# A minibinder for dephospho-CoA kinase

Target, dephospho-CoA kinase: MTGSSTARPTNSGPASGPDAPQTLLVGLTGGIASGKSAVSARMAERGALVIDADVLSRYALQPGGAALAEVVEAFGESVLQPDGALDRAALGAVVFGDPKDRERLNRIVHPRVRQQARALRERAEPGSIIVEDIPLLVETGQSDRFDVVVVVRAPQKERIRRIVEDRDSTEADARARIEAQATDAQRVAAADVVLDNSGTLEELHDQVDDLMDRLLRPDRGGLAG

Starting binder: SIEEIFDELPGLPSEKRALARYFYSELEEAKRKNMEDKLGDVQFDSDLRFSRILEEKGFSPEETDKLFKVLAKIYEYVSS

In silico complex, binder last:
């Protein structure tokens, strides 16, 4: 397996040549109401490519996308809106209650999502930063997929306040939602970097900016102080 | 009741229980935002996300199907 001046035959065998800068894959997560979306938006502003597998699935299923053609072949044109776009609710209704149809859909979509993620990494300039925003990263044991795991943390009292104020929920409901997820200790144990959203948005942005400055350095030698 | 549906969760690995509770929370959020016409989109997006995660974790099709049976009950509960 080689990645020479000819057409690429397979995954390259010293493809990770020792001196070439590599695309950095960052996993971003945090508990409900921790401020994770503000972090991902700021990382994108600072030049990170923020990628979500759900977004890749939607691209694959857009009109003209390769997966959409296979979906229509498998499930018929009844899963399309009049304008030719996928009717996600109609397709979901067909596949959600039938395991064979779920498996058929998955075989069409999942390999393409993986291919698209790989293609983005391969086409990114050397030293690029790719961020995957994964709400249940810790709970589903995905930490090992990433070069760097970034966790956004906020005090539980502040998270409860945000859930109650932004979602018209009770404090008891907010606490139950928080308790259904991993604890902050569990997330921190999985983290390479912890961002603290206990203060102002500007203070959070400053932490993101500091992180991005370190991640964009050519040596990428240390992530924490 | 939703509690009866969640009572089926002790027969599931902890990862699947977390996914089921997350799914319920996403559906309820859409409903609270007066976006009931988007519940089917939430279901579809969750179906793809969860199936991919469970495949990557190496869960069998049978274990995956057990989760999806519970998710279908959650969807019916929220959308009724």
């Amino acid at each position: 397996m080689t990645g020479s001046s000819t057409a690429r035959p397979t995954n390259s065998g010293p493809a990770s040549g020792p001196d070439a800068p590599q695309t950095l894959l960052v996993g971003l997560t945090g508990g409900i109401a921790s401020g994770k979306s503000a972090v991902s938006a700021r990382m994108a502003e600072r030049g990170a490519l923020v990628i979500d597998a759900d977004v890749l699935s939607r691209y694959a299923l857009q009109p003209g996308g390769a997966a959409l053609a296979e979906v229509v072949e498998a499930f018929g044109e009844s899963v399309l809106q009049p304008d030719g776009a996928l009717d996600r609710a109609a397709l979901g209704a067909v596949v959600f209650g039938d395991p064979k149809d779920r498996e058929r859909l998955n075989r069409i979509v999942h390999p393409r999502v993986r291919q698209q993620a790989r293609a983005l990494r391969e086409r990114a300039e050397p030293g690029s930063i790719i961020v995957e925003d994964i709400p249940l990263l810790v709970e589903t044991g995905q930490s090992d997929r990433f070069d760097v795991v970034v966790v956004v943390r906020a005090p539980q009292k502040e998270r409860i306040r945000r859930i109650v104020e932004d979602r018209d929920s009770t404090e008891a409901d907010a606490r139950a939602r928080i308790e259904a997820q991993a604890t902050d200790a569990q997330r921190v144990a999985a983290a390479d970097v912890v961002l603290d959203n206990s203060g102002t948005l500007e203070e959070l942005h400053d932490q993101v900016d500091d992180l991005m400055d370190r991640l964009l350095r050519p040596d990428r030698g240390g992530l924490a102080g | 009741s939703i509690e009866e549906i969640f009572d089926e969760l002790p027969g599931l690995p902890s990862e699947k229980r977390a996914l089921a509770r997350y799914f319920y929370s996403e559906l309820e959020e859409a409903k609270r935002k007066n976006m009931e016409d988007k519940l089917g989109d939430v279901q579809f997006d969750s179906d793809l996300r969860f199936s991919r995660i469970l495949e990557e974790k190496g869960f069998s099709p049978e274990e995956t199907d057990k989760l999806f049976k519970v998710l279908a009950k959650i969807y019916e509960y929220v959308s009724s």

Every structure and binding outcome here is computed; none has been measured.

## Helix 3 and its charged surroundings

Candidate 1 carries D41E. Binder D41 forms a salt bridge with target R88 and hydrogen-bonds to the backbone of target A89. Is this expected to be a better binder than the incumbent, the best design so far?

Prediction: No, a far poorer one, with no reliable bound arrangement. The charge is unchanged, so glutamate's extra length probably spoils a close fit.

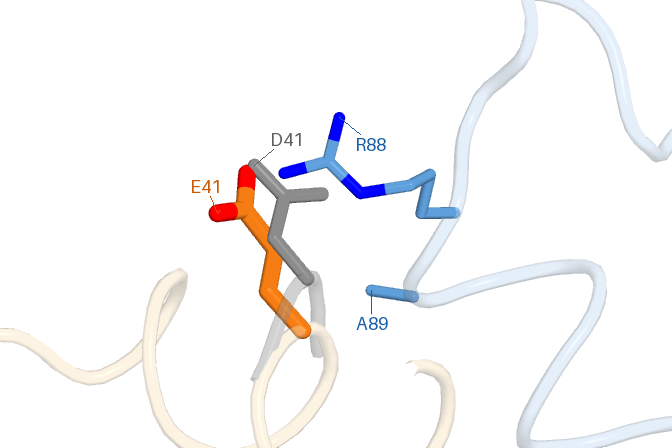
D41E beside target R88 and A89, with the old side chain gray, the new one orange and target residues blue. These views use one predicted model apiece and draw its polar contacts as dashes; the discussion ignores those that don't recur across predictions.

Candidate 2 combines R32K, R49K and E55N. The original residues pair with target D173, D54 and R114, respectively, and binder E55 also hydrogen-bonds to target H110. Do these substitutions strengthen modelled binding?

Prediction: No, binding gets much weaker, and the binder's placement becomes uncertain. Shorter side chains may miss their partners, though no single substitution can be blamed.

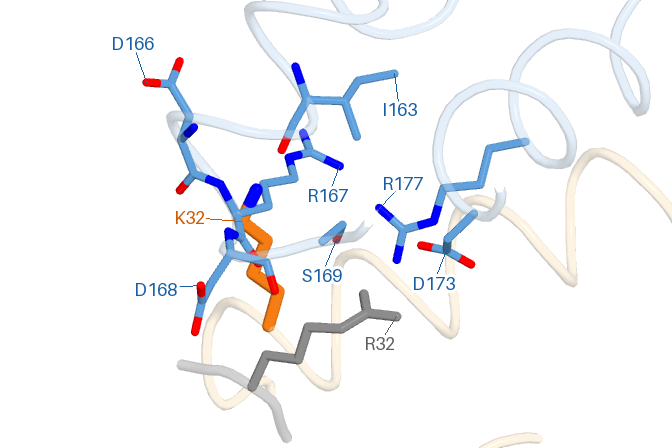
R32K, overlaid on the incumbent's pose, near target D173 and R177.

Candidate 3 makes F44M, L48Y and I53S. Binder F44 nestles among target L61, L86, R88, L91, G92 and L105; binder L48 meets target L105 and V109, and binder I53 meets target T140. Is complex formation favored or disfavored?

Prediction: Strongly disfavored, with no dependable pose. Reshaping these side chains plausibly disrupts the hydrophobic center of the interface.

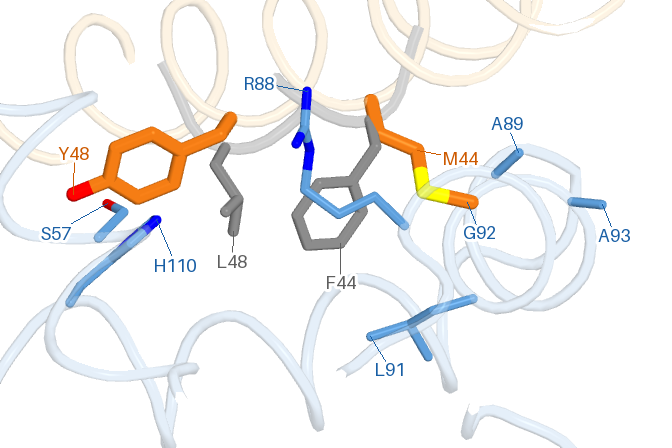
F44M and L48Y, overlaid on the incumbent's pose, near target L91, G92 and H110.

Candidate 4 has E28Q, F44I and R49T. Binder E28 grazes target R177, binder F44 fills the leucine-rich patch, and binder R49 pairs with target D54. Is this variant predicted to bind more strongly?

Prediction: No, far more weakly, and no convincing complex emerges. Losing the ring, the salt bridge or both could be responsible.

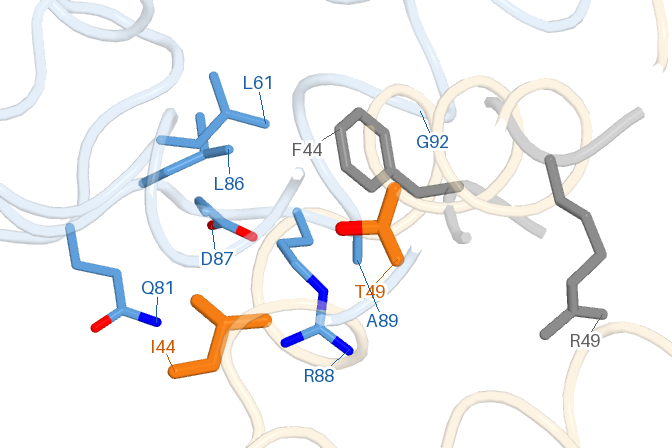
F44I and R49T, overlaid on the incumbent's pose, with target L61, L86 and R88.

Candidate 5 brings R32K, D41H and F68Y. Binder R32 and D41 pair with target D173 and R88, while binder F68 rests against target F96 and R102. What is the verdict?

Prediction: Severely detrimental, leaving the binder without a settled position. As with D41E, losing aspartate's fit may matter, but the other substitutions could contribute.

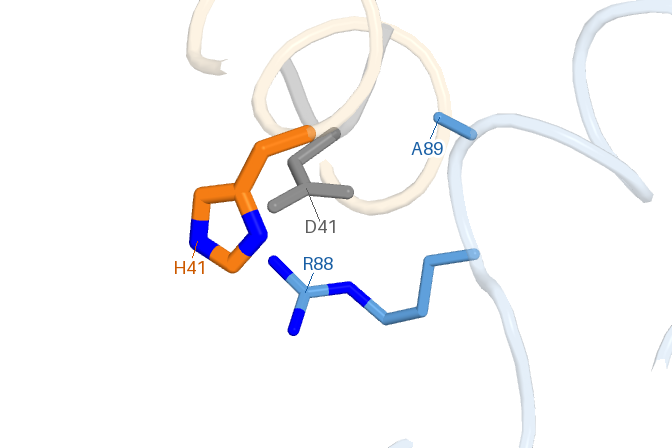
D41H, overlaid on the incumbent's pose, beside target R88 and A89.

## Around target F96 and R114

Candidate 6 applies Q43K to the starting design, still the incumbent. Binder Q43, in helix 3, lies against target F96. Briefly, how does modelled binding change?

Prediction: Q43K boosts binding and is carried forward. The lysine has no lasting target contact. Elsewhere, binder R32 gains a salt bridge to target D166, while binder E29 loses its bridge to target R167 and binder F44 leaves target L86. These shifts do not clearly explain the gain.

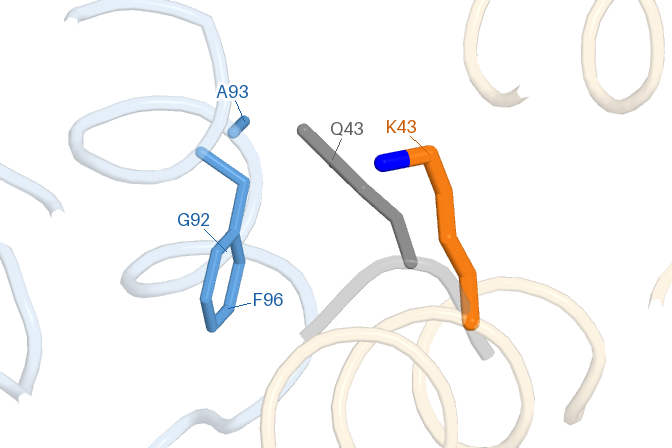
Q43K near target G92, A93 and F96.

Candidate 7 adds E55Y, K57Q and D65Y. Binder E55 pairs with target R114, binder K57 skims target T140 and G141, and binder D65 touches target P99 and pairs with target R102. Should we expect a better binder?

Prediction: No, a much poorer one that cannot be placed reliably. Lost charges or the bulk of tyrosine might be the cause.

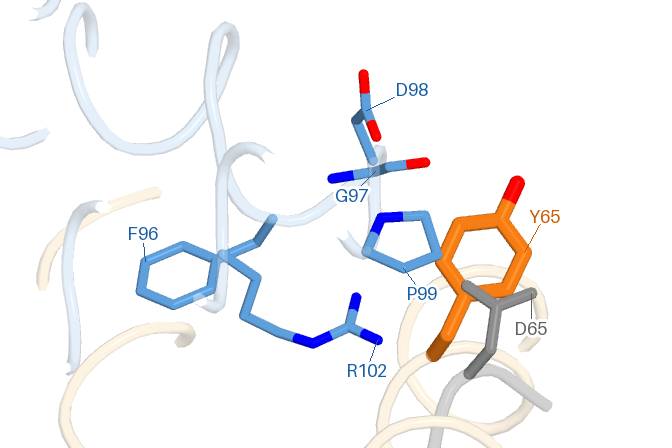
D65Y, overlaid on the incumbent's pose, near target P99 and R102.

Candidate 8 makes E29A, K43Q and D47T. Binder E29 and K43 lack steady partners, and binder D47 lies against target F96. Does this set strengthen modelled binding?

Prediction: Yes, and it becomes the incumbent. The restored binder Q43 meets target F96, binder T47 rests on target R102, and binder A29 brushes target R177. Binder E15 and F23 also reach target T140 and F96, respectively. Removing a carboxylate beside an aromatic ring may help, although D47T is never tested alone.

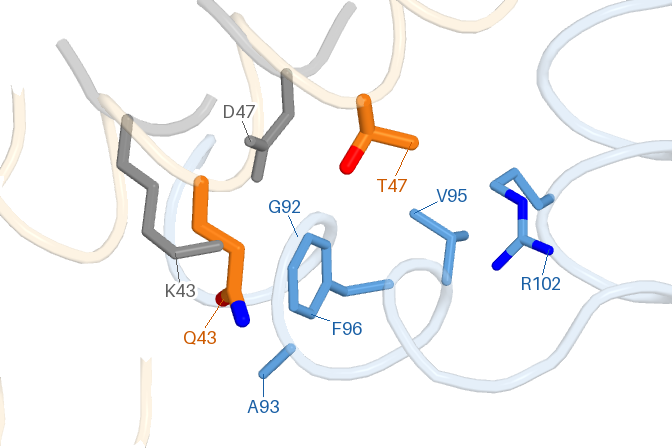
D47T and K43Q near target F96 and R102.

Candidate 9 carries E55Y alone. In this incumbent, binder E55 hydrogen-bonds to target H110 and pairs with target R114. Is complex formation favored or disfavored?

Prediction: Neither; it is about the same, and the incumbent stays. Tyrosine only grazes target R114, suggesting that the glutamate's polar contacts are dispensable here.

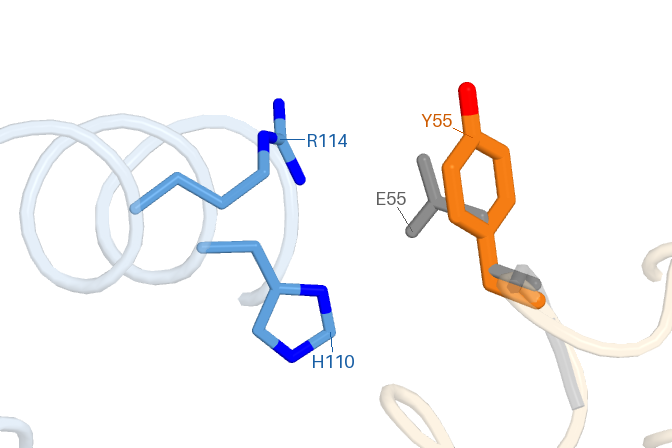
E55Y beside target H110 and R114.

## The flanking helices

Candidate 10 combines S51H, L71W and A72H. Binder S51 hydrogen-bonds to target N106; in helix 4, binder L71 leans on target F96, which binder A72 just reaches. Is this variant predicted to be a stronger binder?

Prediction: No, much weaker. Binder H51 keeps the hydrogen bond and adds packing against target N106 and H110, while binder W71 and H72 both meet target F96. The larger rings may crowd the interface, but the contacts do not establish this.

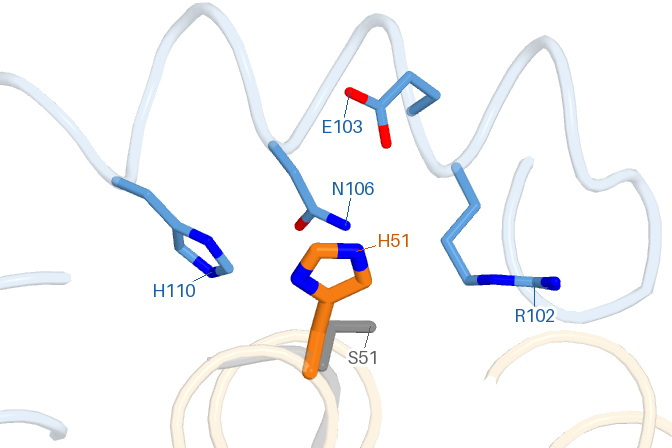
S51H near target N106 and H110.

Candidate 11 has Y22M, L71I and Y75V. Binder Y22, in helix 2, sits against target L136; binder L71 and, faintly, Y75 touch target F96. What is the verdict?

Prediction: Highly detrimental. The replacements keep those partners, but binder F23 leaves target F96 and binder K33 loses its salt bridge to target D166. Smaller side chains may support the helices less well, though the cause is unclear.

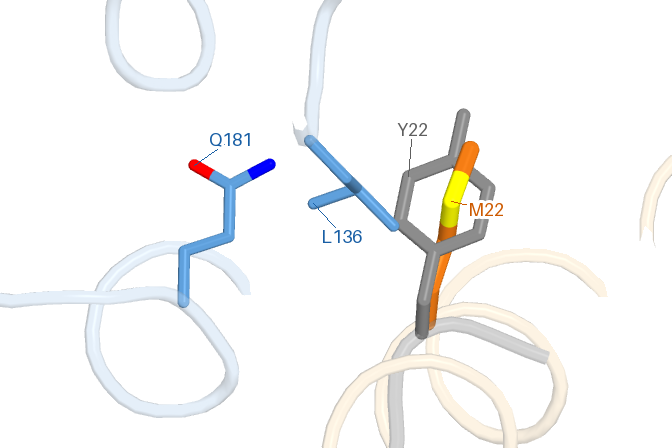
Y22M near target L136 and Q181.

Candidate 12 makes R32S, K33S and R49S. The original residues form salt bridges with target D173, D166 and D54, respectively. What happens to modelled binding?

Prediction: It erodes sharply, and no trustworthy pose remains. Short, neutral serines presumably cannot replace long, positive side chains facing aspartates.

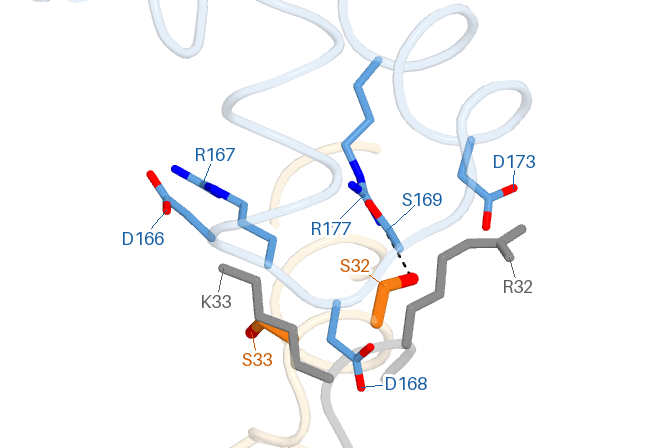
R32S and K33S near target D166, D168 and D173.

## Target R102 and the central patch

Candidate 13 carries D65I. Binder D65, in helix 4, touches target P99 and pairs with target R102. Is this expected to be the better binder?

Prediction: No, they are on par, so the incumbent stays. Isoleucine keeps the contact with target P99 without the salt bridge, suggesting that this position does not need a charge.

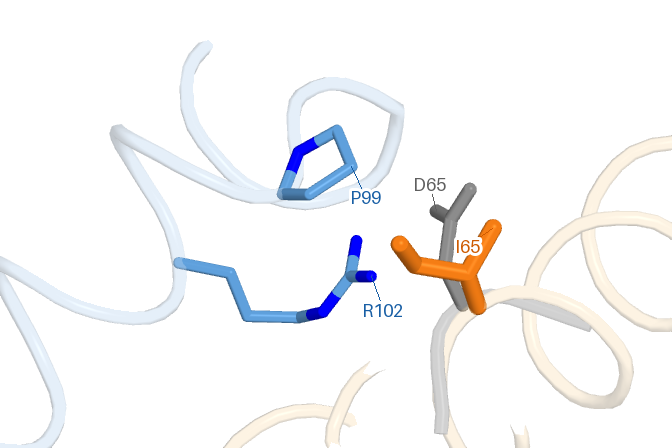
D65I beside target P99 and R102.

Candidate 14 brings G40A, R52Q and F68I. Binder G40 skims target R88 and A89; binder R52 pairs with target D54 and touches target H110; binder F68 meets target F96 and R102. Do these substitutions strengthen modelled binding?

Prediction: No, binding gets weaker. Binder A40 settles against target A89, but binder Q52 keeps only target H110, and binder I68 only target R102. The missing salt bridge and aromatic contact are plausible causes.

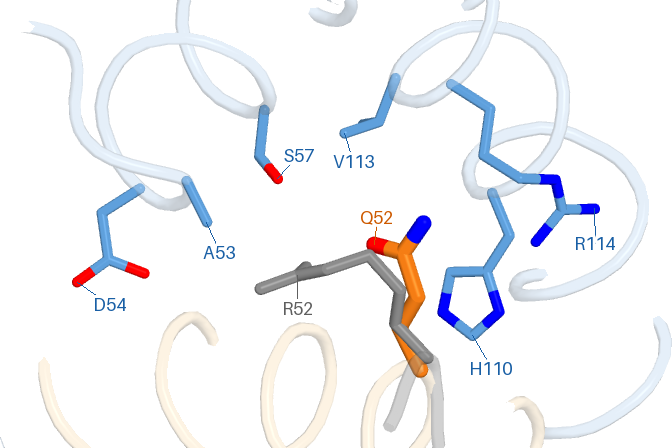
R52Q near target D54 and H110.

Candidate 15 combines K16E, M35K and D65N. Binder K16, in helix 2, and M35, in a loop, have no persistent target partners; binder D65 still engages target P99 and R102. Is complex formation favored or disfavored?

Prediction: Favored, and all three substitutions are kept. Binder N65 retains target P99 and hydrogen-bonds to target R102, while binder E16 and K35 make no steady contact. Binder A29 and Y75 now pack against target R177 and F96, respectively. A subtle repositioning may help, but no substitution can be singled out.

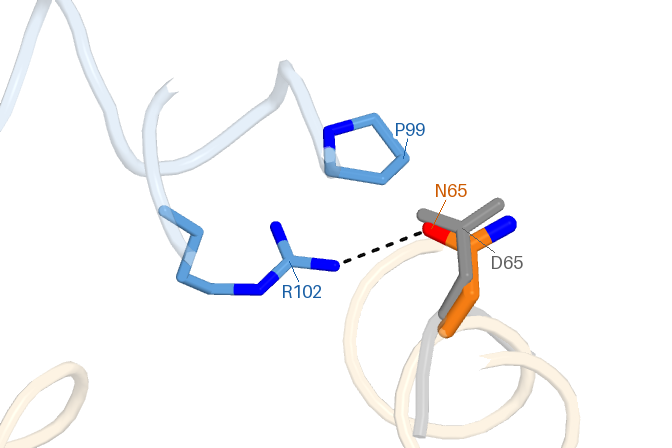
D65N beside target P99 and R102.

Candidate 16 makes Q43A, F44I and L71F. Binder Q43 and L71 touch target F96, and binder F44 occupies the leucine-rich patch. Is this variant predicted to be stronger than the incumbent?

Prediction: No, far weaker. Binder A43 still meets target F96, which binder F71 only brushes. Binder I44 keeps target R88, L91 and G92 but loses target L61, L86 and L105. An underfilled patch is a likely contributor, consistent with the other candidates that replace F44.

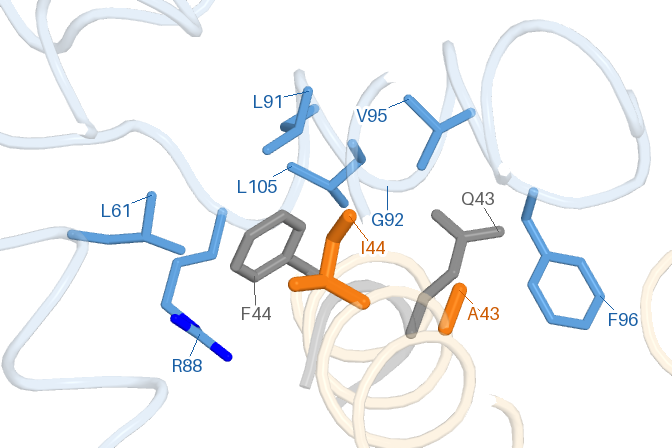
F44I and Q43A with target L61, L91, F96 and L105.

## The whole interface

Candidate 15 is the overall best and is predicted to bind far better than the start. It carries K16E, E29A, M35K, D47T and D65N.

Final binder: SIEEIFDELPGLPSEERALARYFYSELEAAKRKNKEDKLGDVQFDSTLRFSRILEEKGFSPEETNKLFKVLAKIYEYVSS

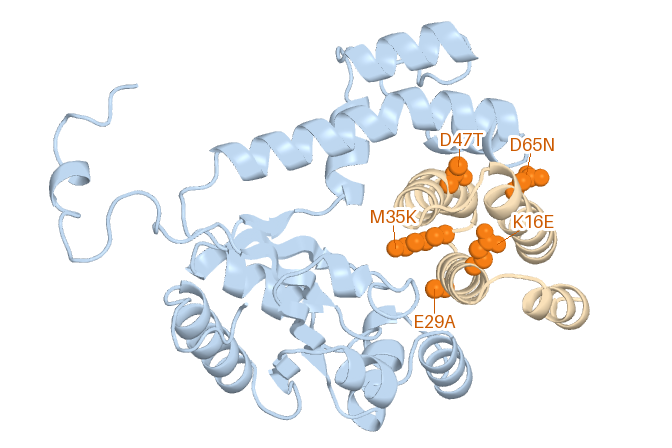
The final complex, with the target pale blue, the binder pale orange and side chains that differ from the start as orange spheres.

The predictions favor a hydrophobic center on binder helix 3, with phenylalanine at 44 among the target's leucines and leucine at 48 against target L105 and V109. Around it, they favor a short aspartate at binder 41 facing target R88, and arginines at binder 32, 49 and 52 facing target D173 and D54. Of these preferences, only the one at 41 rests on a lone substitution.

Target F96 is best surrounded by uncharged side chains, including binder F23, Q43, F68, L71 and Y75, although position 43 also accepts lysine. The salt bridges at binder 55 and 65 appear optional, and the best design offers target R102 neutral, polar residues at binder 47 and 65.

The predictions argue against lengthening binder D41, and against combinations that replace binder F44, strip the positive charges facing the target's aspartates, or put larger rings at binder 51, 71 and 72.